# Substitutions in a minibinder against a pyridoxamine 5'-phosphate oxidase family protein

The target is a pyridoxamine 5'-phosphate oxidase family protein from Thermoleophilia. The site spans strands bearing aromatic and other nonpolar side chains, along with neighbouring helices and glycine-containing loops.

Target sequence: MSEEPKLPWEHVERRLRNSRSYWISTTRADGRPHAMPVWGVWRDGSLWFGTGQTSQKGRNLAAQPYVVAHLESADDVTILEGEVEIVRDPAVADPVLAAYAEKFSMDAREAGFDLASETGGALYRLTPMIVHAWLEGAFEQTQSRWEPPPR

Starting binder, 88 residues: GKEEFEAIANEAIGLSDEELVEYLDDEDSWARFFMTLMAFLDESKGNEELEELVMEALRLAVSIDMQPSEKKAKKLKEVLKEAKKAAN

Predicted structure:
Amino acid sequence: MSEEPKLPWEHVERRLRNSRSYWISTTRADGRPHAMPVWGVWRDGSLWFGTGQTSQKGRNLAAQPYVVAHLESADDVTILEGEVEIVRDPAVADPVLAAYAEKFSMDAREAGFDLASETGGALYRLTPMIVHAWLEGAFEQTQSRWEPPPR
Amino acid sequence: GKEEFEAIANEAIGLSDEELVEYLDDEDSWARFFMTLMAFLDESKGNEELEELVMEALRLAVSIDMQPSEKKAKKLKEVLKEAKKAAN
């Protein structure tokens, strides 16, 4: 069945670009969900964020990389489903770290990013495979699903 | 709000550097700290000094989450003390 999204993709990208915080839902070893907000950047069709590899989030992601991420609003909804990977290649990471530093006014190394470390702060890339979006007040006129989202 | 910010700031300031690192490693404490400061950051718009201090406190907390550091915990408490003064 072919259904076209009723919201423009630009709406979703604007919401993602303009947010500082993103909710990330990960899976604990025993299968229970874990949810925590993170700072991040939306760039190159992906949500990029940092956290410690030994944190609960980091341990969960190492064991199960498929996650759900979403914005805070239940009125203007954006939900991402996709896989997370650690990015260590400076050619890929450095422009993202520069965007992060500009967005939050902090040096990437001072923030705790260490691309070479297997135990320290890592740069994670969530690549969405499915995106849902809608406006609560106009659900039938706006409900939208992308699989995959535009790149 | 201001009341919630002062409560959580006082809680953090009252901890040793090591205890504050452990506090921010706890999922519930982290969420409460982060969300309280984010909400207060929005309320501090229009007060440039306070806004910058709350933002700096958030940067330190995020950095401690990425890499635990007692030095950063000590600085976070100093920044929170300054933010409390700027809020009054």

All structures and outcomes here are model predictions, not experimental results.

The binder docks mainly through helix 3, which lies against target Met36, Pro37 and Trp39, and helix 4, which runs from that tryptophan toward target Gly50 and Phe113. Each candidate is made from, and compared with, the best design so far, called the template.

## 1. F34K

With F34K in helix 3, predicted binding is reduced. Binder Phe34 rests against target Pro37 and Trp39, whereas lysine only hydrogen-bonds to the Pro37 backbone. That bond probably cannot repay the loss of an aromatic ring on a nonpolar surface.

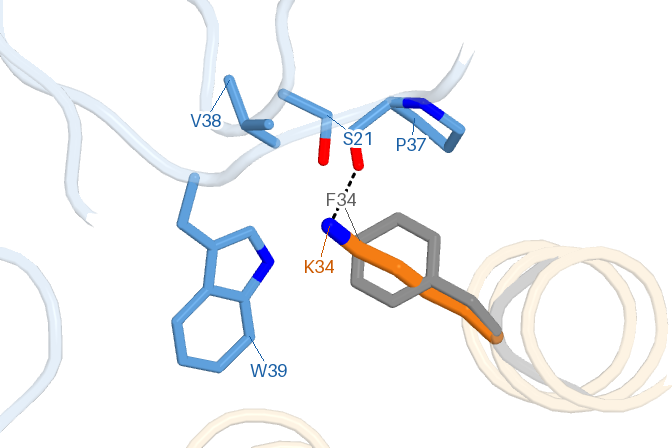
F34K, with the old side chain gray, the new one orange, and target Ser21, Pro37, Val38 and Trp39 blue. These views use one predicted model apiece and draw its polar contacts as dashes; only those that persist from model to model count as bonds in the text.

## 2. M66L

M66L, in helix 4, scores above the starting design and becomes the template. Leucine keeps methionine's contacts with target Gly50, Thr51, Ala111, Gly112 and Phe113 and its backbone bond to Gly121, and now also packs against Gly121. A branched, less flexible side chain may fit this pocket more snugly.

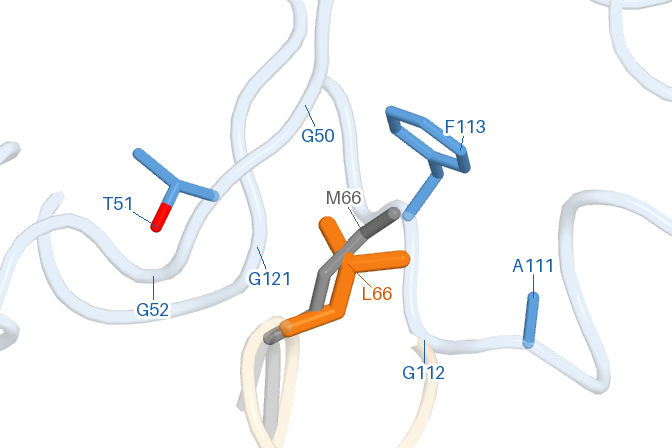
M66L among target Gly50, Thr51, Ala111, Phe113 and Gly121.

## 3. L66N

L66N gives a poorer predicted binder. Asparagine hydrogen-bonds to the backbone of target Thr51 and Ala111, but of leucine's packing it retains only the Gly112 contact. The side chains are similar in size, which suggests that the pocket values nonpolar surface over extra hydrogen bonds.

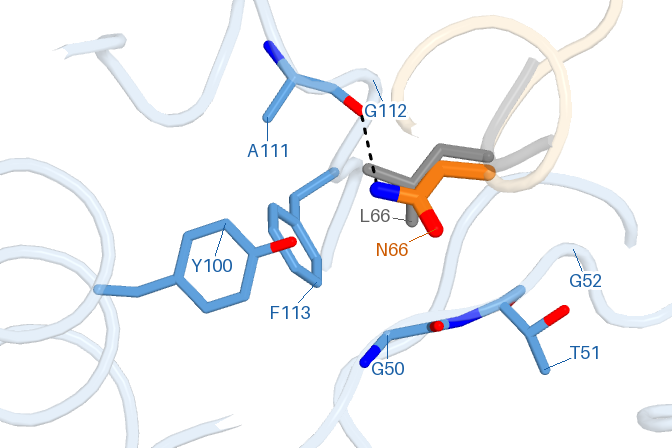
L66N beside target Thr51, Ala111, Gly112 and Phe113.

## 4. M55Y+D65L

The helix 4 pair M55Y+D65L is inferior by the score. Tyrosine lies against target Trp39 and Phe104, as methionine does. Binder Asp65 makes hydrogen bonds to target Thr51 and Gly52 and a salt bridge to Lys57, while leucine finds no lasting partner. Those losses may matter, but neither substitution is tested alone.

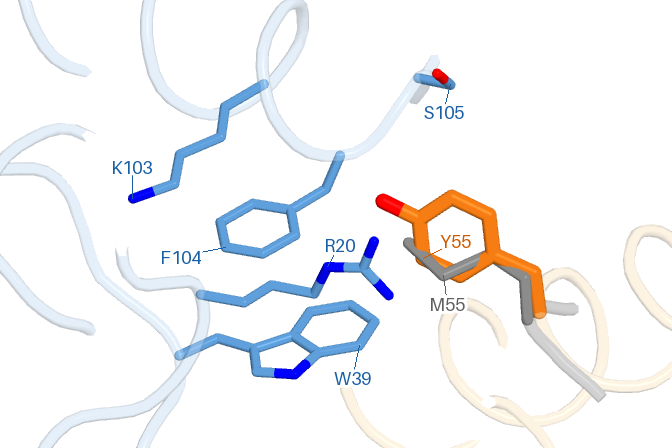
M55Y near target Trp39 and Phe104.

## 5. E27W+L66V

E27W+L66V scores below the template. In helix 3, binder Glu27 pairs with target Arg28 and hydrogen-bonds to His34; tryptophan trades these for packing against target His34 and Met36. The shorter valine loses touch with target Thr51, and its backbone bond shifts from Gly121 to Gly52. Either change could be responsible.

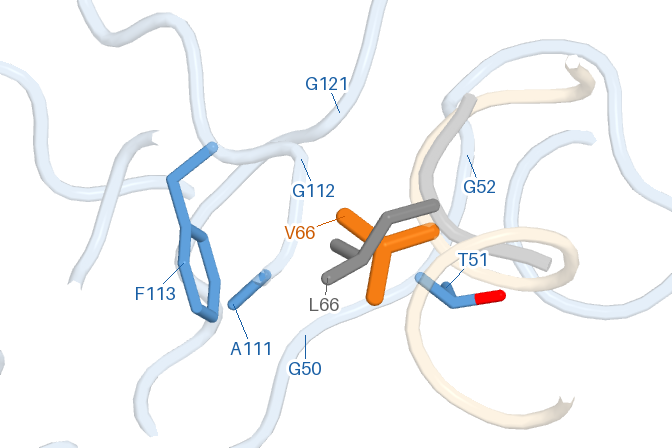
L66V with target Gly50, Thr51, Gly52 and Gly121.

## 6. A31Y+L66M

Predicted binding is reduced by A31Y+L66M. Binder Ala31, in helix 3, touches target Met36; tyrosine also reaches Ala35 and Pro37 and bonds to the Ala35 backbone. Restoring methionine reverses the gain of candidate 2 and could account for the result, leaving the tyrosine's own effect unknown.

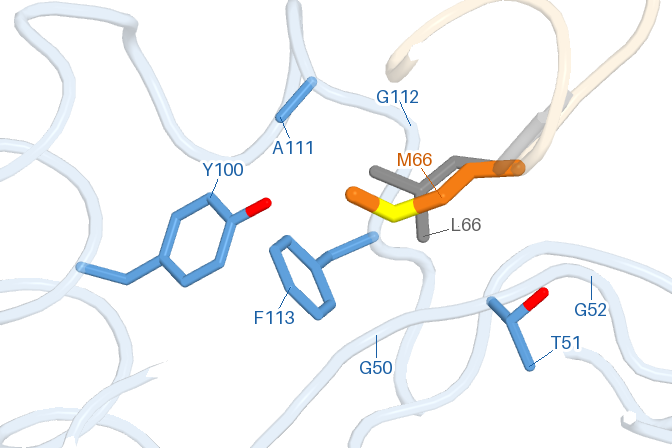
L66M among target Thr51, Tyr100, Ala111 and Phe113.

## 7. I8V+M35T

I8V+M35T scores about level with the template and is not kept. Binder position 8, in helix 1, has no steady target contact with either side chain. In helix 3, binder Met35 lies against target Trp23 and Pro37, while threonine merely grazes Pro37, so that packing seems dispensable.

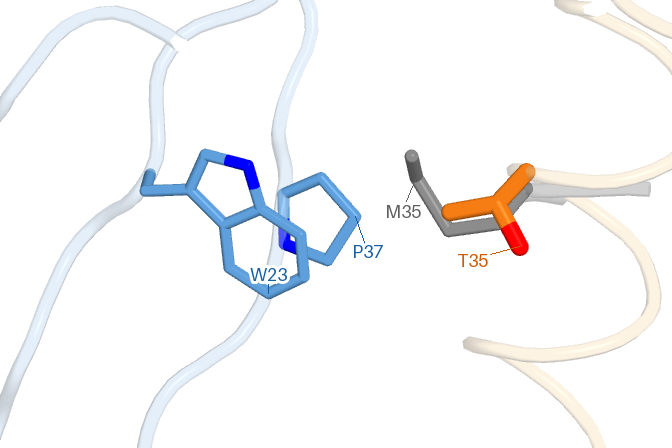
M35T beside target Trp23 and Pro37.

## 8. E22K

E22K leaves predicted binding essentially unchanged, and the template stays. Neither glutamate nor lysine at this helix 2 position engages the target, which probably explains why a charge reversal is tolerated.

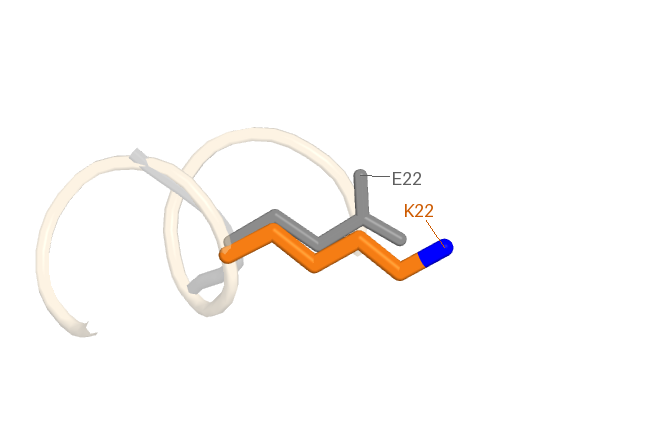
E22K, with no target residue near enough to be drawn.

## 9. R59W+S63E

R59W+S63E, both in helix 4, scores far below the template. Binder Arg59 lies along target Trp39, Ser105 and Met106 and hydrogen-bonds to the Phe104 backbone, while binder Ser63 bonds to the backbone of target Ala111. Both replacements still pack against the target but lose these bonds. Glutamate may also sit poorly near backbone carbonyls, though the two effects cannot be separated.

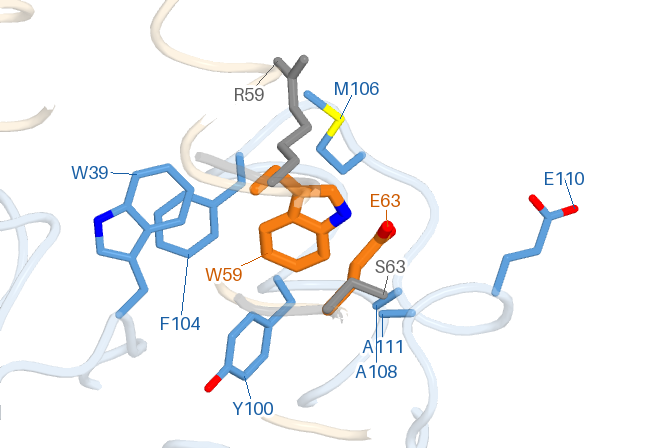
R59W+S63E with target Trp39, Tyr100, Phe104, Met106 and Ala111.

## 10. M35T

On its own, M35T is about equal by the score and is not carried forward. Threonine again gives up target Trp23 and only brushes Pro37, supporting the idea that methionine's reach contributes little here.

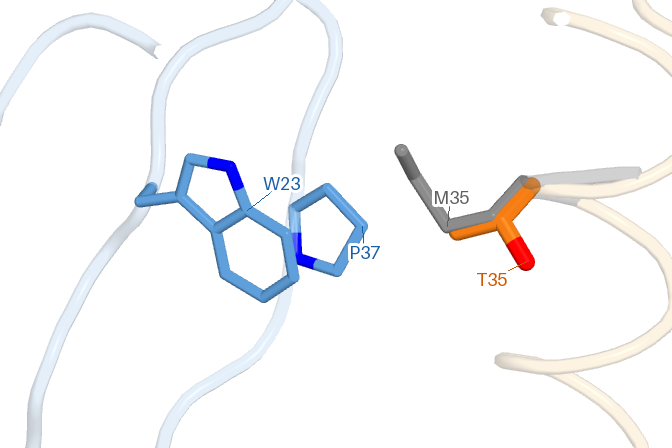
M35T next to target Trp23 and Pro37.

## 11. E27R+D65Y

E27R+D65Y makes a far poorer predicted binder. Arginine puts a positive charge near target Arg28, where glutamate forms a salt bridge. Tyrosine contacts target Met36 and hydrogen-bonds to Thr51 and Lys57, but lacks aspartate's charge. Repulsion and lost ion pairs plausibly outweigh the added packing, with each substitution's share unresolved.

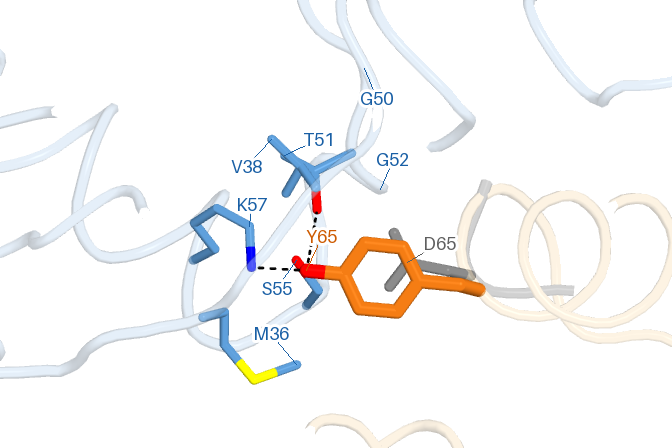
D65Y near target Met36, Thr51 and Lys57.

## 12. R59Y

R59Y is inferior by the score. Tyrosine keeps only the contact with target Met106, giving up Trp39, Ser105 and the bond to the Phe104 backbone. A rigid phenol ring apparently cannot reproduce arginine's combination of packing and hydrogen bonding.

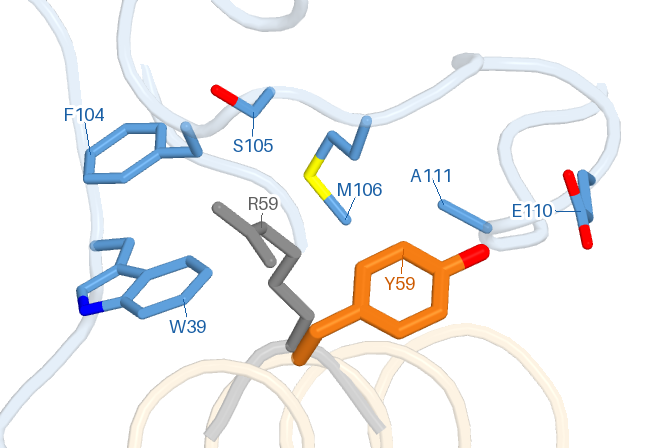
R59Y with target Trp39, Phe104, Ser105 and Met106.

## 13. L66Q

With L66Q, predicted binding is reduced. Glutamine preserves most of leucine's packing, apart from target Gly121, and bonds to the backbone of target Ala111, while binder Ser63 and Lys72 lose their bonds to that residue. As with asparagine, burying an amide probably costs more than it returns.

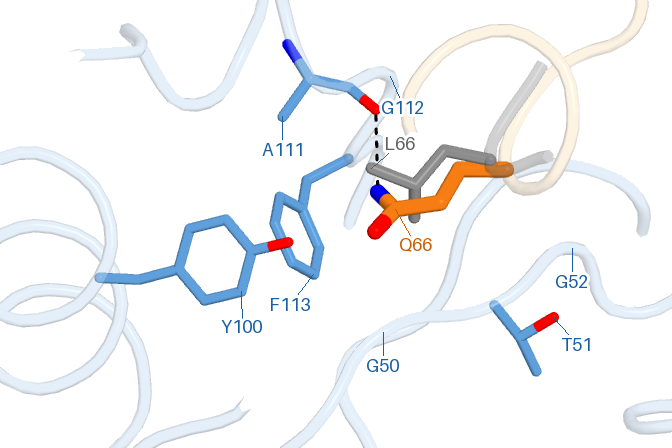
L66Q among target Gly50, Thr51, Ala111 and Phe113.

## 14. D65P

D65P scores about the same as the template and is not adopted. Proline holds none of aspartate's contacts with target Thr51, Gly52 and Lys57. However, binder Glu27 switches its salt bridge from target Arg28 to Lys57, which may compensate. The aspartate's bonds therefore appear replaceable, so their loss alone need not explain candidate 4.

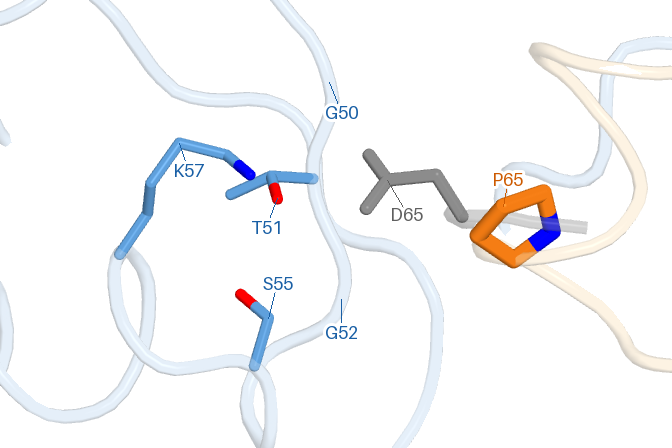
D65P beside target Thr51, Gly52 and Lys57.

## 15. R59S+L66R

Predicted binding is greatly reduced by R59S+L66R. The binder cannot be placed reliably on the target, so no new contacts can be read. Serine is presumably too short to stand in for arginine along target Trp39, and a long, charged side chain seems ill suited to leucine's pocket.

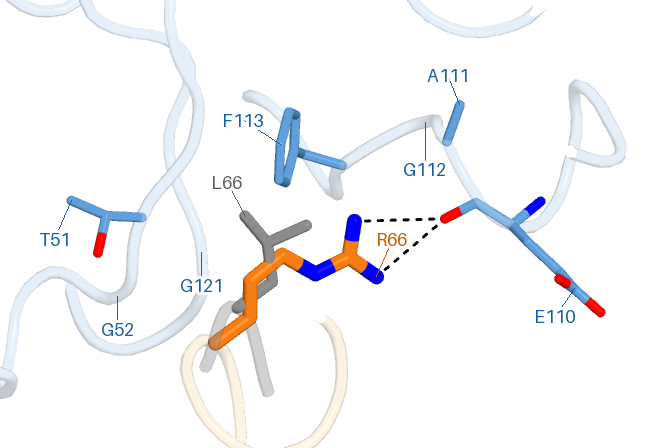
L66R with target Thr51, Ala111, Phe113 and Gly121.

## 16. R59H

R59H yields a poorer predicted binder. Like arginine, histidine touches target Trp39, Ser105 and Met106 and bonds to the Phe104 backbone, so the contacts do not explain the drop. Arginine's length or dependable positive charge may matter.

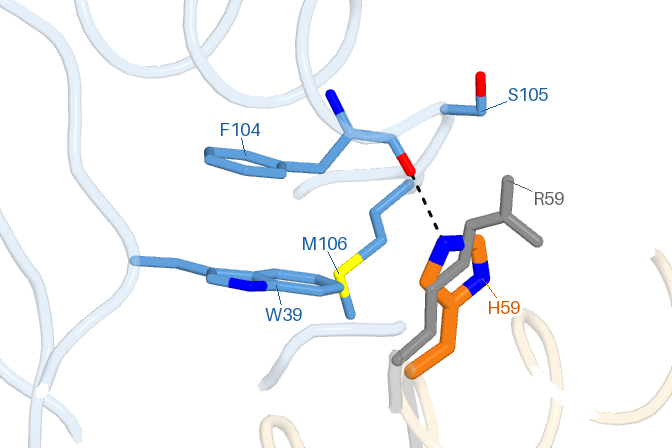
R59H near target Trp39, Phe104, Ser105 and Met106.

## 17. M35T+Q67K

M35T+Q67K is superior by the score and becomes the template. Threonine here packs against both target Trp23 and Pro37. Lysine, in the loop after helix 4, only skims target Gly112, as glutamine does. Elsewhere, hydrogen bonds appear from binder Asp25 and Trp30 to the backbone of target Gln56 and Pro37, respectively, and from binder Glu27 to target Asn60, while some packing on target Met36 is lost.

Since M35T alone is neutral, the gain probably involves Q67K, by itself or together with threonine. The lysine's own contacts do not show why.

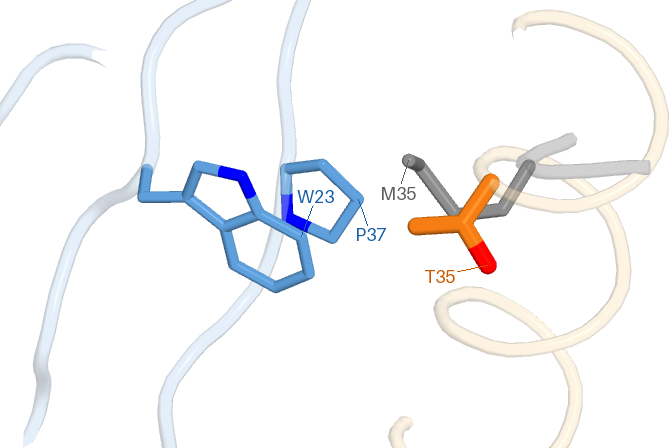
M35T against target Trp23 and Pro37.

## The best design

Candidate 17, carrying M35T+M66L+Q67K, is the best overall. It scores far above the starting design, and its interface is predicted with confidence.

Final sequence: GKEEFEAIANEAIGLSDEELVEYLDDEDSWARFFTTLMAFLDESKGNEELEELVMEALRLAVSIDLKPSEKKAKKLKEVLKEAKKAAN

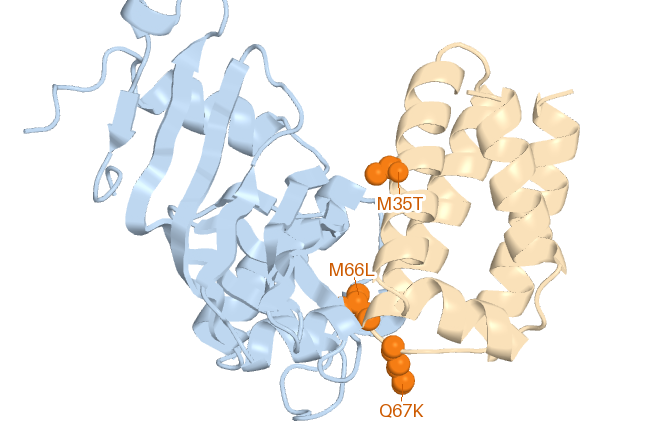
The final complex, with the target pale blue, the binder pale orange and the side chains that differ from the start as orange spheres.

## What this target wants from a binder

The predictions favor nonpolar contact in two places. Binder Leu66 fills the pocket lined by target Gly50, Thr51, Ala111 to Phe113, and Gly121, where it outscores methionine, asparagine and glutamine. Binder Phe34 covers target Pro37 and Trp39, with binder Met38, Met55, Leu58 and Val62 gathered around the same tryptophan. Beside them, binder position 59 favors arginine over tyrosine or histidine, probably because it combines reach and charge with bonds to the target backbone.

At the rim, acidic binder residues meet basic target ones: Glu27 and Asp28 with Arg28, Asp42 with Arg20, and Asp65 with Lys57, although proline is tolerated at binder position 65. Binder positions 8, 22 and 35 accept the changes tried, and Lys67 is favored in the company of Thr35.

The predictions argue against polar side chains at binder position 66, lysine at 34, replacing Arg59 and, less certainly, placing a positive charge beside target Arg28. On the nonpolar patches, a new hydrogen bond does not appear to make up for lost hydrophobic packing.